Interviewer: What is the target, and where does the binder sit?

Designer: It is a bacterial YCII-related domain-containing protein. The binder, a nanobody, is modelled against one of its strands and the neighbouring loops and helices. Every structure and outcome here is a computed prediction, with nothing measured in an assay.

Interviewer: The target sequence is: MEYYILKYKPISTYLEERGKYRNEHLKLAEIAAEDGSLVLGGAMEDPADEALLVFRAESKEAVKSFAENDPYVQNGLIEKWEVRKWNVVIGSCFDG

The starting nanobody is: EVQLVESGGGLVKPGGSLRLSCAASGFTFSPSAMFWFRQAPGKEREFVSAISSDGITRYADSVKGRFTISRDNAKNSLYLQMNSLRAEDTAVYYCVTQYTEGYTSRLYWGQGTLVTVSS

Computed backbone of the complex, before any changes:
């Protein structure tokens, strides 16, 4: 198990267009949170132009698969996404 | 570099039909998801249709049953057959791809082709 960051940059109309896909998106995220792979997920503020999803997963490919199965991505609401390995060394949620 | 060039727009009467084409180059076309988006005057860009690499299609509710997306991987081409056109379909139509390289992915947008539906 390693830590990964999935970063989303939504399209400018994301908040207006996401409604049709939001239930399925949240279901995907809930499954990942319940199995322990999605550690934290949230959007930036001021501006709210990126989302950051912290994963603890078996592989970088597993996180890529989350993005590829996300209805937000599949329906063109995400301008850009990127997965990077995150070498975590310290944190209150980190047990080494 | 990713290039997407739309064609086939024009002026058409309500109830009429048009077929849009998009010629793609600069990336591996067959595994890439392809989209049509549109932008009406004074409005934001909106989703019209998507087609996956495997041919699974999706449509906005406003066009479902009237528009058909298709692709030809041998010709690196995307199509949108638009039937039963209405005035509210007037917009610039964009060909869009989600291009993934390794662990990074972006949407790439064409220049657009204008469709005007007017009596």
């Amino acid at each position: 198990m390693e830590y990964y960051i999935l970063k989303y940059k939504p399209i400018s109309t994301y908040l207006e267009e996401r409604g049709k896909y939001r239930n399925e998106h949240l279901k995907l995220a809930e499954i990942a949170a319940e199995d322990g792979s999605l550690v934290l997920g949230g959007a930036m503020e001021d501006p709210a132009d990126e989302a950051l999803l912290v994963f603890r997963a078996e592989s970088k490919e597993a996180v890529k698969s989350f993005a590829e199965n996300d209805p937000y991505v599949q329906n063109g609401l995400i301008e850009k996404w990127e997965v990077r390995k995150w070498n975590v060394v310290i944190g209150s949620c980190f047990d080494g | 570099e990713v290039q997407l060039v739309e064609s086939g727009g024009g002026l058409v009467k309500p109830g009429g039909s048009l077929r849009l084409s998009c010629a793609a180059s600069g990336f591996t076309f067959s595994p890439s998801a392809m989209f049509w988006f549109r932008q009406a005057p004074g409005k934001e860009r909106e989703f019209v249709s998507a087609i996956s690499s495997d041919g699974i299609t999706r449509y906005a509710d406003s066009v479902k049953g009237r528009f058909t997306i298709s692709r030809d991987n041998a010709k690196n081409s995307l199509y949108l057959q638009m039937n039963s056109l209405r005035a509210e379909d007037t917009a610039v139509y964009y060909c869009v791809t989600q291009y993934t390289e390794g662990y990074t992915s972006r949407l790439y947008w064409g220049q657009g082709t204008l469709v005007t539906v007017s009596s």

With each chain numbered sequentially, how do they meet?

Designer: In the binder's CDR3 loop, Tyr103, Ser105 and Leu107 pair backbone to backbone with target Val83, Trp81 and Glu79. Binder Phe35 rests against target Gln74, Asn75 and Gly76.

Interviewer: The first mutant combines R58Q and T104V. What happens?

Designer: Binder Arg58 lies against target Asn75, while Thr104 grazes target Trp81 and Glu82. The pair is predicted to strengthen binding and becomes the working design. Gln58 only brushes target Tyr21 and Asn75, Val104 settles against target Glu82, and binder Phe47 gains a backbone hydrogen bond to target Glu17. Valine's preference for strands may help, though either mutation could be responsible.

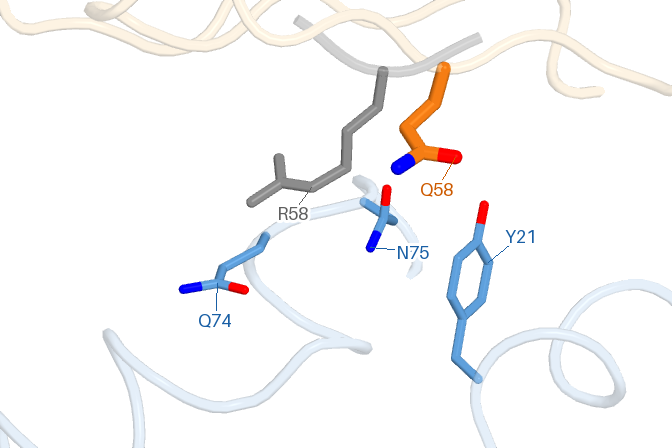
R58Q, with the old side chain gray, the new one orange, and target Tyr21, Gln74 and Asn75 blue. Dashes in these pictures mark polar contacts in a single prediction; a bond that most other predictions lack is treated as absent in the text.

Interviewer: What about Y103W with L107S?

Designer: Binder Tyr103 contacts target Lys60, Glu61 and Lys64, hydrogen bonding to the glutamate. Leu107 covers target Gly76, Ile78 and Glu79. Predicted binding is much weaker, with no reliable placement of the nanobody. Disturbing both ends of the paired strand may be too much.

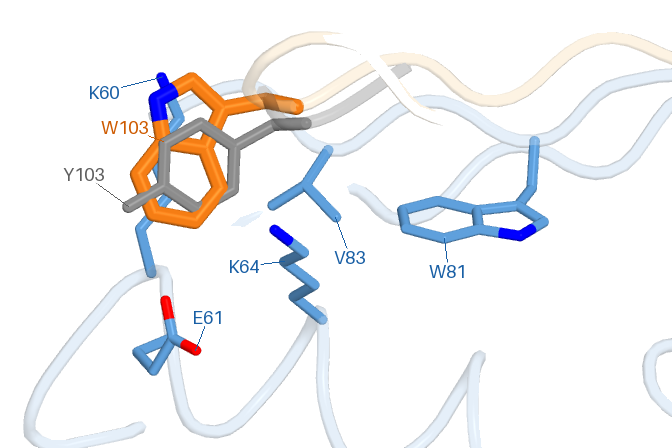
Y103W beside target Lys60, Glu61, Lys64, Trp81 and Val83.

Interviewer: And Y103W with Y59W?

Designer: Binder Tyr59 makes a backbone hydrogen bond to target Lys20, and Tyr103 sits as before. This mutant is predicted to weaken binding. Trp59 keeps its bond, while Trp103 adds packing against target Val83 but loses the bond to Glu61. That suggests the tyrosine hydroxyl matters, without isolating it.

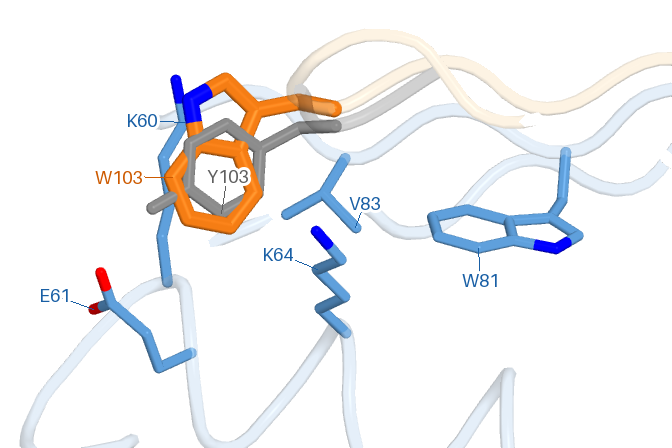
Y103W among target Lys60, Glu61, Lys64, Trp81 and Val83.

Interviewer: How do Q98F and V104L fare?

Designer: Binder Gln98 lightly contacts target Val73, Ile78 and Trp81, and Val104 leans on target Glu82. Together the mutations are predicted to impair binding greatly. No dependable complex emerges, so crowding by the larger side chains is only a guess.

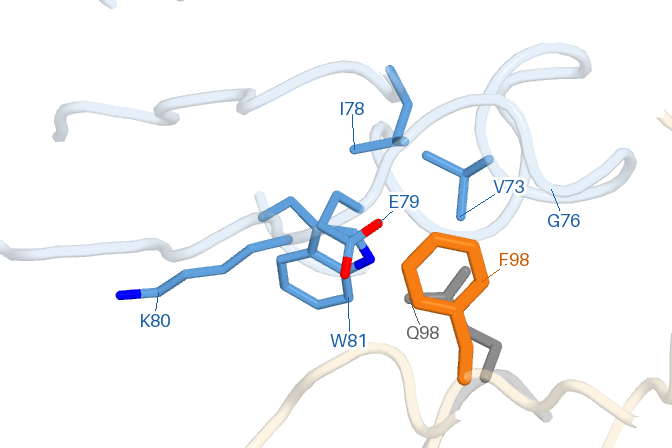
Q98F laid onto the earlier design's pose, with target Val73, Gly76, Ile78 and Trp81.

Interviewer: What does G102W do alone?

Designer: Binder Gly102 hydrogen bonds through its backbone to target Lys64. With tryptophan, predicted binding is far weaker and the nanobody's position is uncertain. The loop may need a backbone shape that glycine adopts easily.

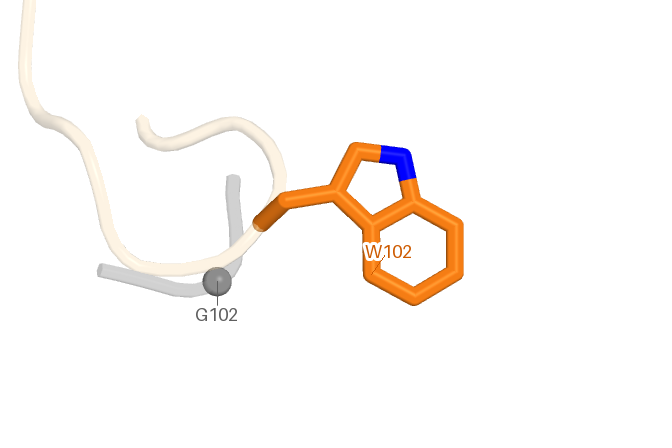
G102W laid onto the earlier design's pose, with no target residue near enough to draw.

Interviewer: And Y103K?

Designer: This replaces the binder ring lying against target Lys60, Glu61 and Lys64. It is predicted to weaken binding sharply, leaving no trustworthy pose. Lysine could in principle pair with the glutamate, but it probably sacrifices ring packing and brings positive charge near two lysines.

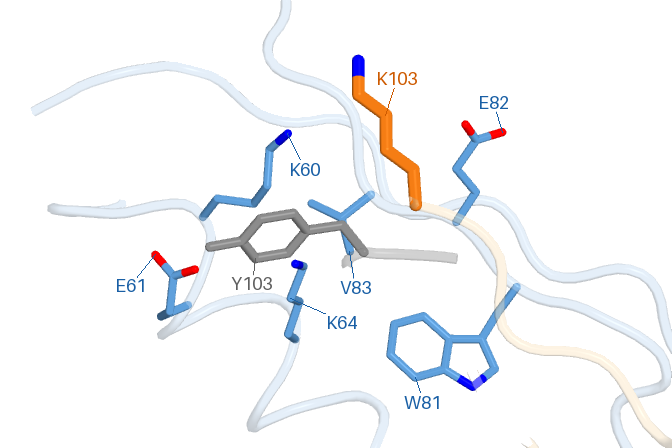
Y103K beside target Lys60, Glu61, Lys64 and Val83.

Interviewer: What comes of Q58S with R106Y?

Designer: Binder Gln58 skims target Tyr21 and Asn75, and Arg106 lies against target Lys80 despite their like charges. Predicted binding is about the same, so the working design stays. Ser58 hydrogen bonds to Asn75 and Tyr106 still contacts Lys80. The new bond and the removed charge bring no apparent net benefit.

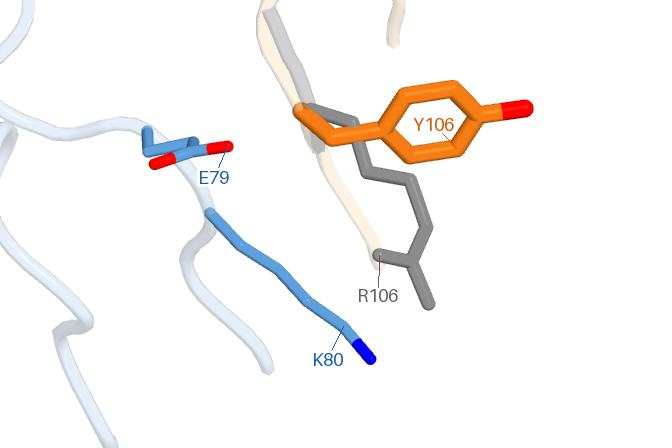
R106Y beside target Glu79 and Lys80.

Interviewer: What about G102V?

Designer: This gives binder Gly102, whose backbone bonds to target Lys64, a small branched side chain. It is predicted to impair binding severely, with no reliable pose. Since valine and tryptophan fare alike, backbone geometry seems a likelier cause than size alone.

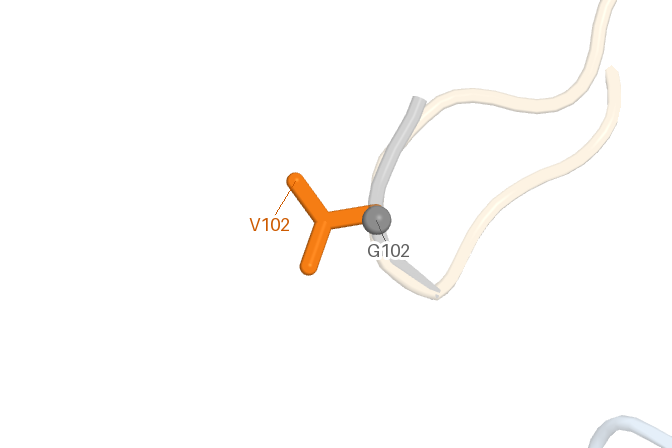
G102V laid onto the earlier design's pose, with no target residue close enough to show.

Interviewer: And A33N?

Designer: Binder Ala33, in CDR1, has no consistent target contact. The mutation is predicted to improve binding and joins the working design. Asn33 hydrogen bonds to the backbone of target Gln74, so its amide probably spans a gap that alanine cannot.

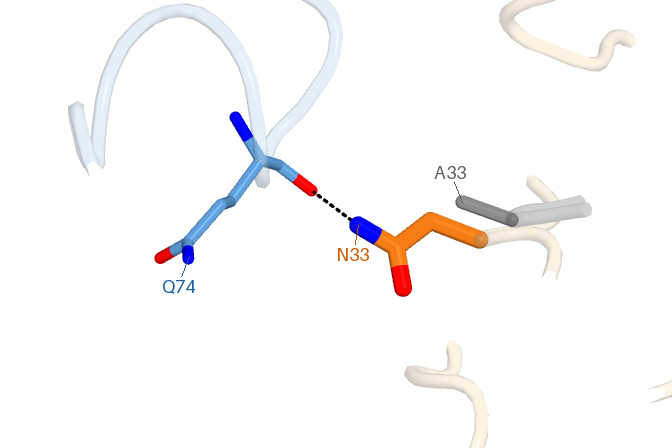
A33N beside target Gln74.

Interviewer: How does Y103F with L107N do?

Designer: Binder Tyr103 bonds to target Glu61, and Leu107 covers target Gly76, Ile78 and Glu79. Predicted binding is weaker. Phe103 keeps the ring packing but loses that bond. Asn107 bonds to the Ile78 backbone but stops packing against Gly76 and Ile78. Binder Gln98 gains a bond to target Val73, while Asn33 loses its own. The new polar contacts apparently cannot cover the losses.

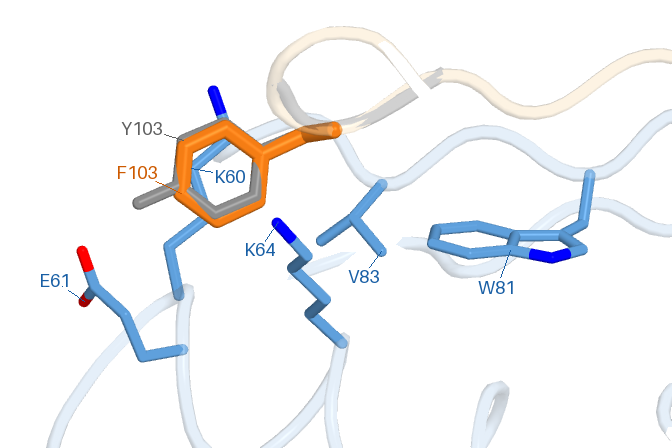
Y103F beside target Lys60, Glu61, Lys64, Trp81 and Val83.

Interviewer: What about I56T and Q58N?

Designer: Binder Ile56 has no stable target contact, and Gln58 now rests on target Tyr21. Predicted binding is essentially unchanged, and neither mutation is kept. Thr56 stays unengaged, Asn58 hydrogen bonds to target Asn75, and binder Asn33 loses its bond to target Gln74. Gains and losses may cancel.

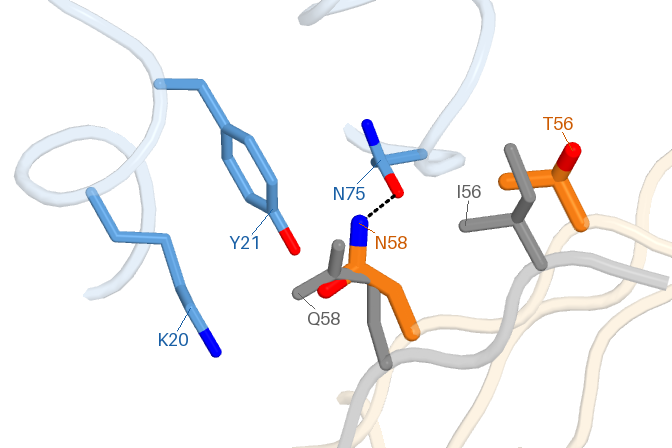
Q58N and I56T with target Lys20, Tyr21 and Asn75.

Interviewer: And Q98E with L107S?

Designer: Binder Gln98 now bonds to the backbone of target Ile78, within the patch Leu107 covers. The pair is predicted to weaken binding greatly. Glu98 loses that bond, and binder Asn33 loses its own. Ser107 bonds to target Glu79 but leaves Gly76 and Ile78. Likely causes are that charged glutamate cannot donate a hydrogen bond and that serine offers little nonpolar surface.

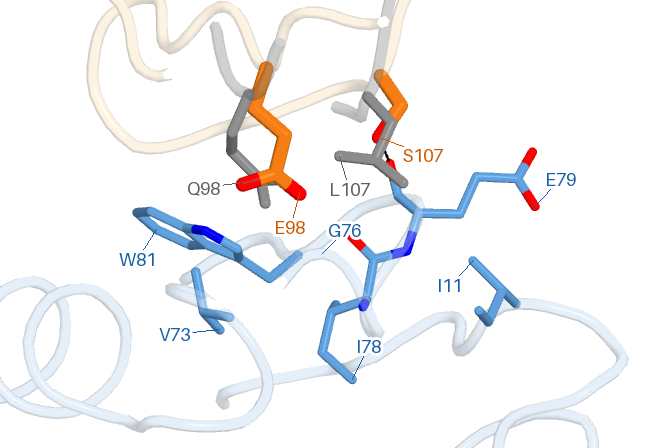
L107S and Q98E with target Ile11, Val73, Gly76, Ile78, Glu79 and Trp81.

Interviewer: What do S52Q and S53L do?

Designer: Neither binder serine, both in CDR2, touches the target consistently. Predicted binding is stronger, and both mutations enter the working design. Gln52 reaches target Gln74 while Leu53 finds no steady partner, so glutamine's length may explain the gain, though it is not tested alone. Meanwhile binder Asn33 loses its bond to Gln74, and binder Glu44 gives up a bond to target Ser12 and nears the like-charged Glu16.

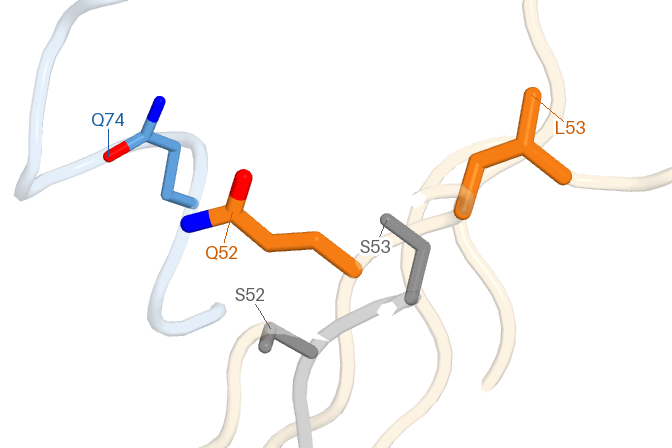
S52Q and S53L with target Gln74.

Interviewer: How about N33R with L107G?

Designer: Binder Asn33 now just grazes target Val73 and Gln74, while Leu107 still covers target Gly76, Ile78 and Glu79. This mutant is predicted to impair binding heavily. Arg33 bonds to the Val73 backbone, but Gly107 keeps only its backbone pairing. Binder Phe35, Phe37 and Phe47 also lose contacts, suggesting that the wider interface loosens.

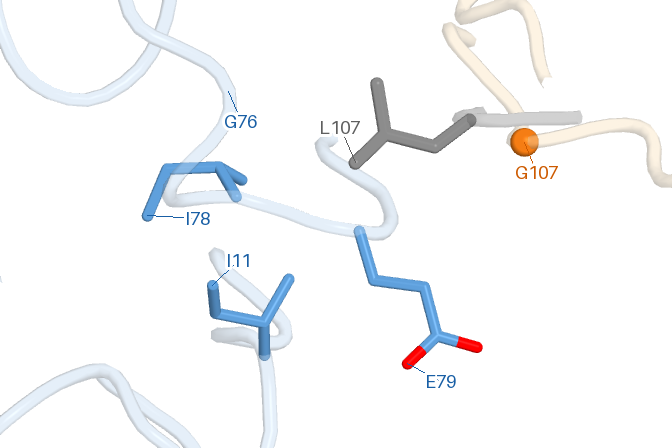
L107G beside target Ile11, Gly76, Ile78 and Glu79.

Interviewer: And Q52S with L107R?

Designer: Binder Gln52 rests on target Gln74, and Leu107 on that same patch. Predicted binding is much weaker. Ser52 loses its contact, Arg107 bonds to the backbone of target Gly76 but leaves Ile78, and binder Phe35 and Phe37 part from target Gln74 and Ile11. A charge probably suits this nonpolar spot poorly, though the return to serine may contribute.

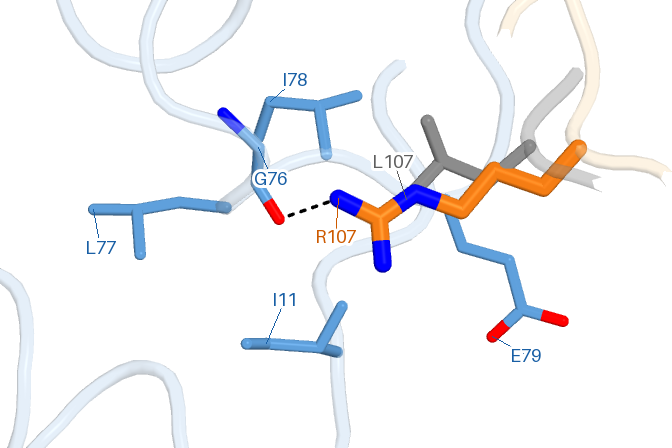
L107R beside target Ile11, Gly76, Leu77, Ile78 and Glu79.

Interviewer: What happens with Y59W and R106P?

Designer: Binder Tyr59 bonds through its backbone to target Lys20, and Arg106 lies along target Lys80. The combination is predicted to weaken binding sharply. Both contacts survive, but binder Leu107 slips off target Gly76. The contacts hardly explain so large a drop; proline may strain the paired strand.

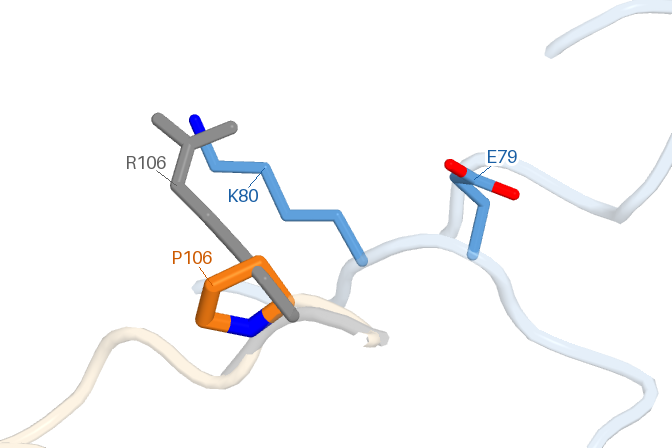
R106P beside target Glu79 and Lys80.

Interviewer: And S105G with R106D?

Designer: Binder Ser105 pairs with and rests against target Trp81, while Arg106 neighbours target Lys80. Predicted binding is far weaker. Gly105 keeps only the backbone bond, Asp106 touches Lys80 without forming a salt bridge, and binder Asp61 loses its salt bridge to target Lys20. Glycine and aspartate are poor strand formers, which may outweigh any charge attraction.

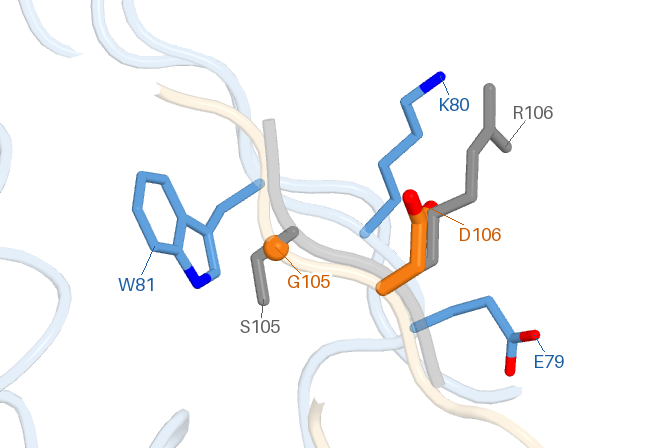
S105G and R106D with target Glu79, Lys80 and Trp81.

Interviewer: What does F35M do?

Designer: Binder Phe35 spans target Gln74, Asn75 and Gly76. This single mutation is predicted to impair binding greatly. Met35 retains Asn75 and Gly76 but loses Gln74, and binder Gln58 leaves target Tyr21, although Asn33 regains its bond. A flat, rigid ring probably covers this surface better than a flexible chain.

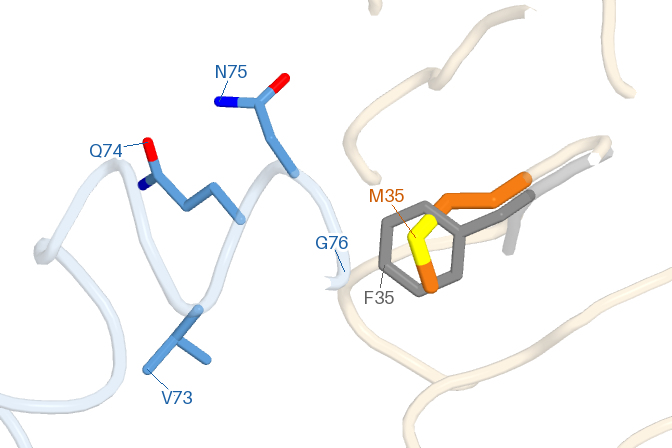
F35M beside target Val73, Gln74, Asn75 and Gly76.

Interviewer: How do N33S and L107H fare?

Designer: Binder Asn33 brushes target Val73 and Gln74, and Leu107 contacts target Gly76, Ile78 and Glu79. The pair is predicted to weaken binding. Ser33 bonds to the Gln74 backbone, but binder Gln52 loses its contact there. His107 trades packing against Ile78 for a bond to its backbone, plausibly a poor exchange.

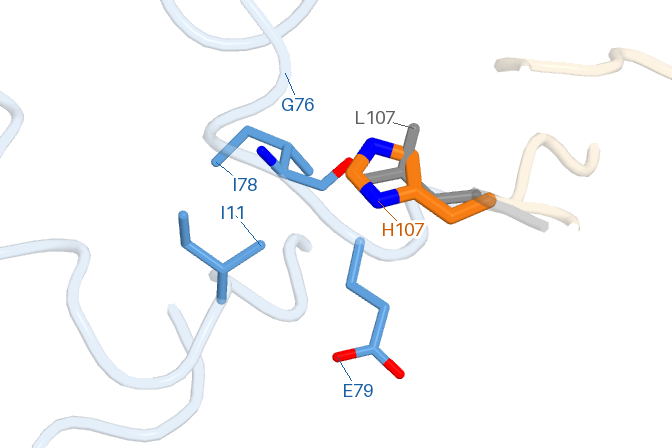
L107H beside target Ile11, Gly76, Ile78 and Glu79.

Interviewer: Which design is best overall?

Designer: The working design carrying A33N, S52Q, S53L, R58Q and T104V. Its predicted binding is far stronger than the starting nanobody's, and its interface is modelled with confidence. Its sequence is: EVQLVESGGGLVKPGGSLRLSCAASGFTFSPSNMFWFRQAPGKEREFVSAIQLDGITQYADSVKGRFTISRDNAKNSLYLQMNSLRAEDTAVYYCVTQYTEGYVSRLYWGQGTLVTVSS

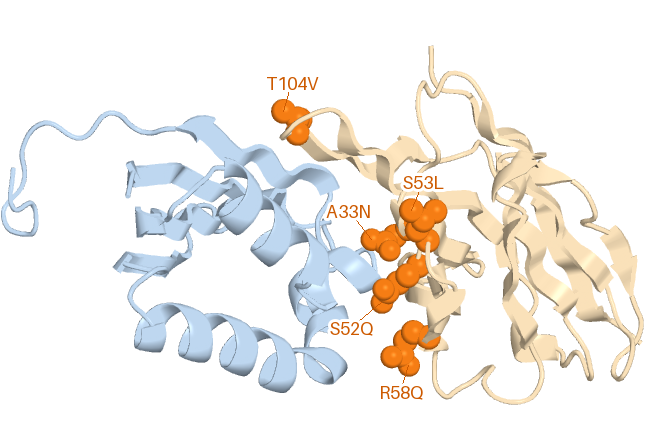
The final complex, with the target pale blue, the binder pale orange and side chains that differ from the start as orange spheres.

Interviewer: So what does this target want from a binder?

Designer: The predictions favor a CDR3 strand paired with target Glu79, Trp81 and Val83. On the binder, they favor glycine at 102, tyrosine at 103 to reach target Glu61, and phenylalanine at 35 over target Gln74 to Gly76. Nonpolar leucine at 107 also seems preferred against target Ile78, though it is never changed alone.

Around that core, they favor binder Asn33 near target Gln74, Gln52 together with Leu53, and Val104 together with Gln58, where other neutral polar residues appear tolerated. They disfavor glycine, proline or aspartate in the paired strand and phenylalanine or glutamate at 98, all judged from double mutants. Trading core packing for an extra hydrogen bond repeatedly goes with weaker predicted binding.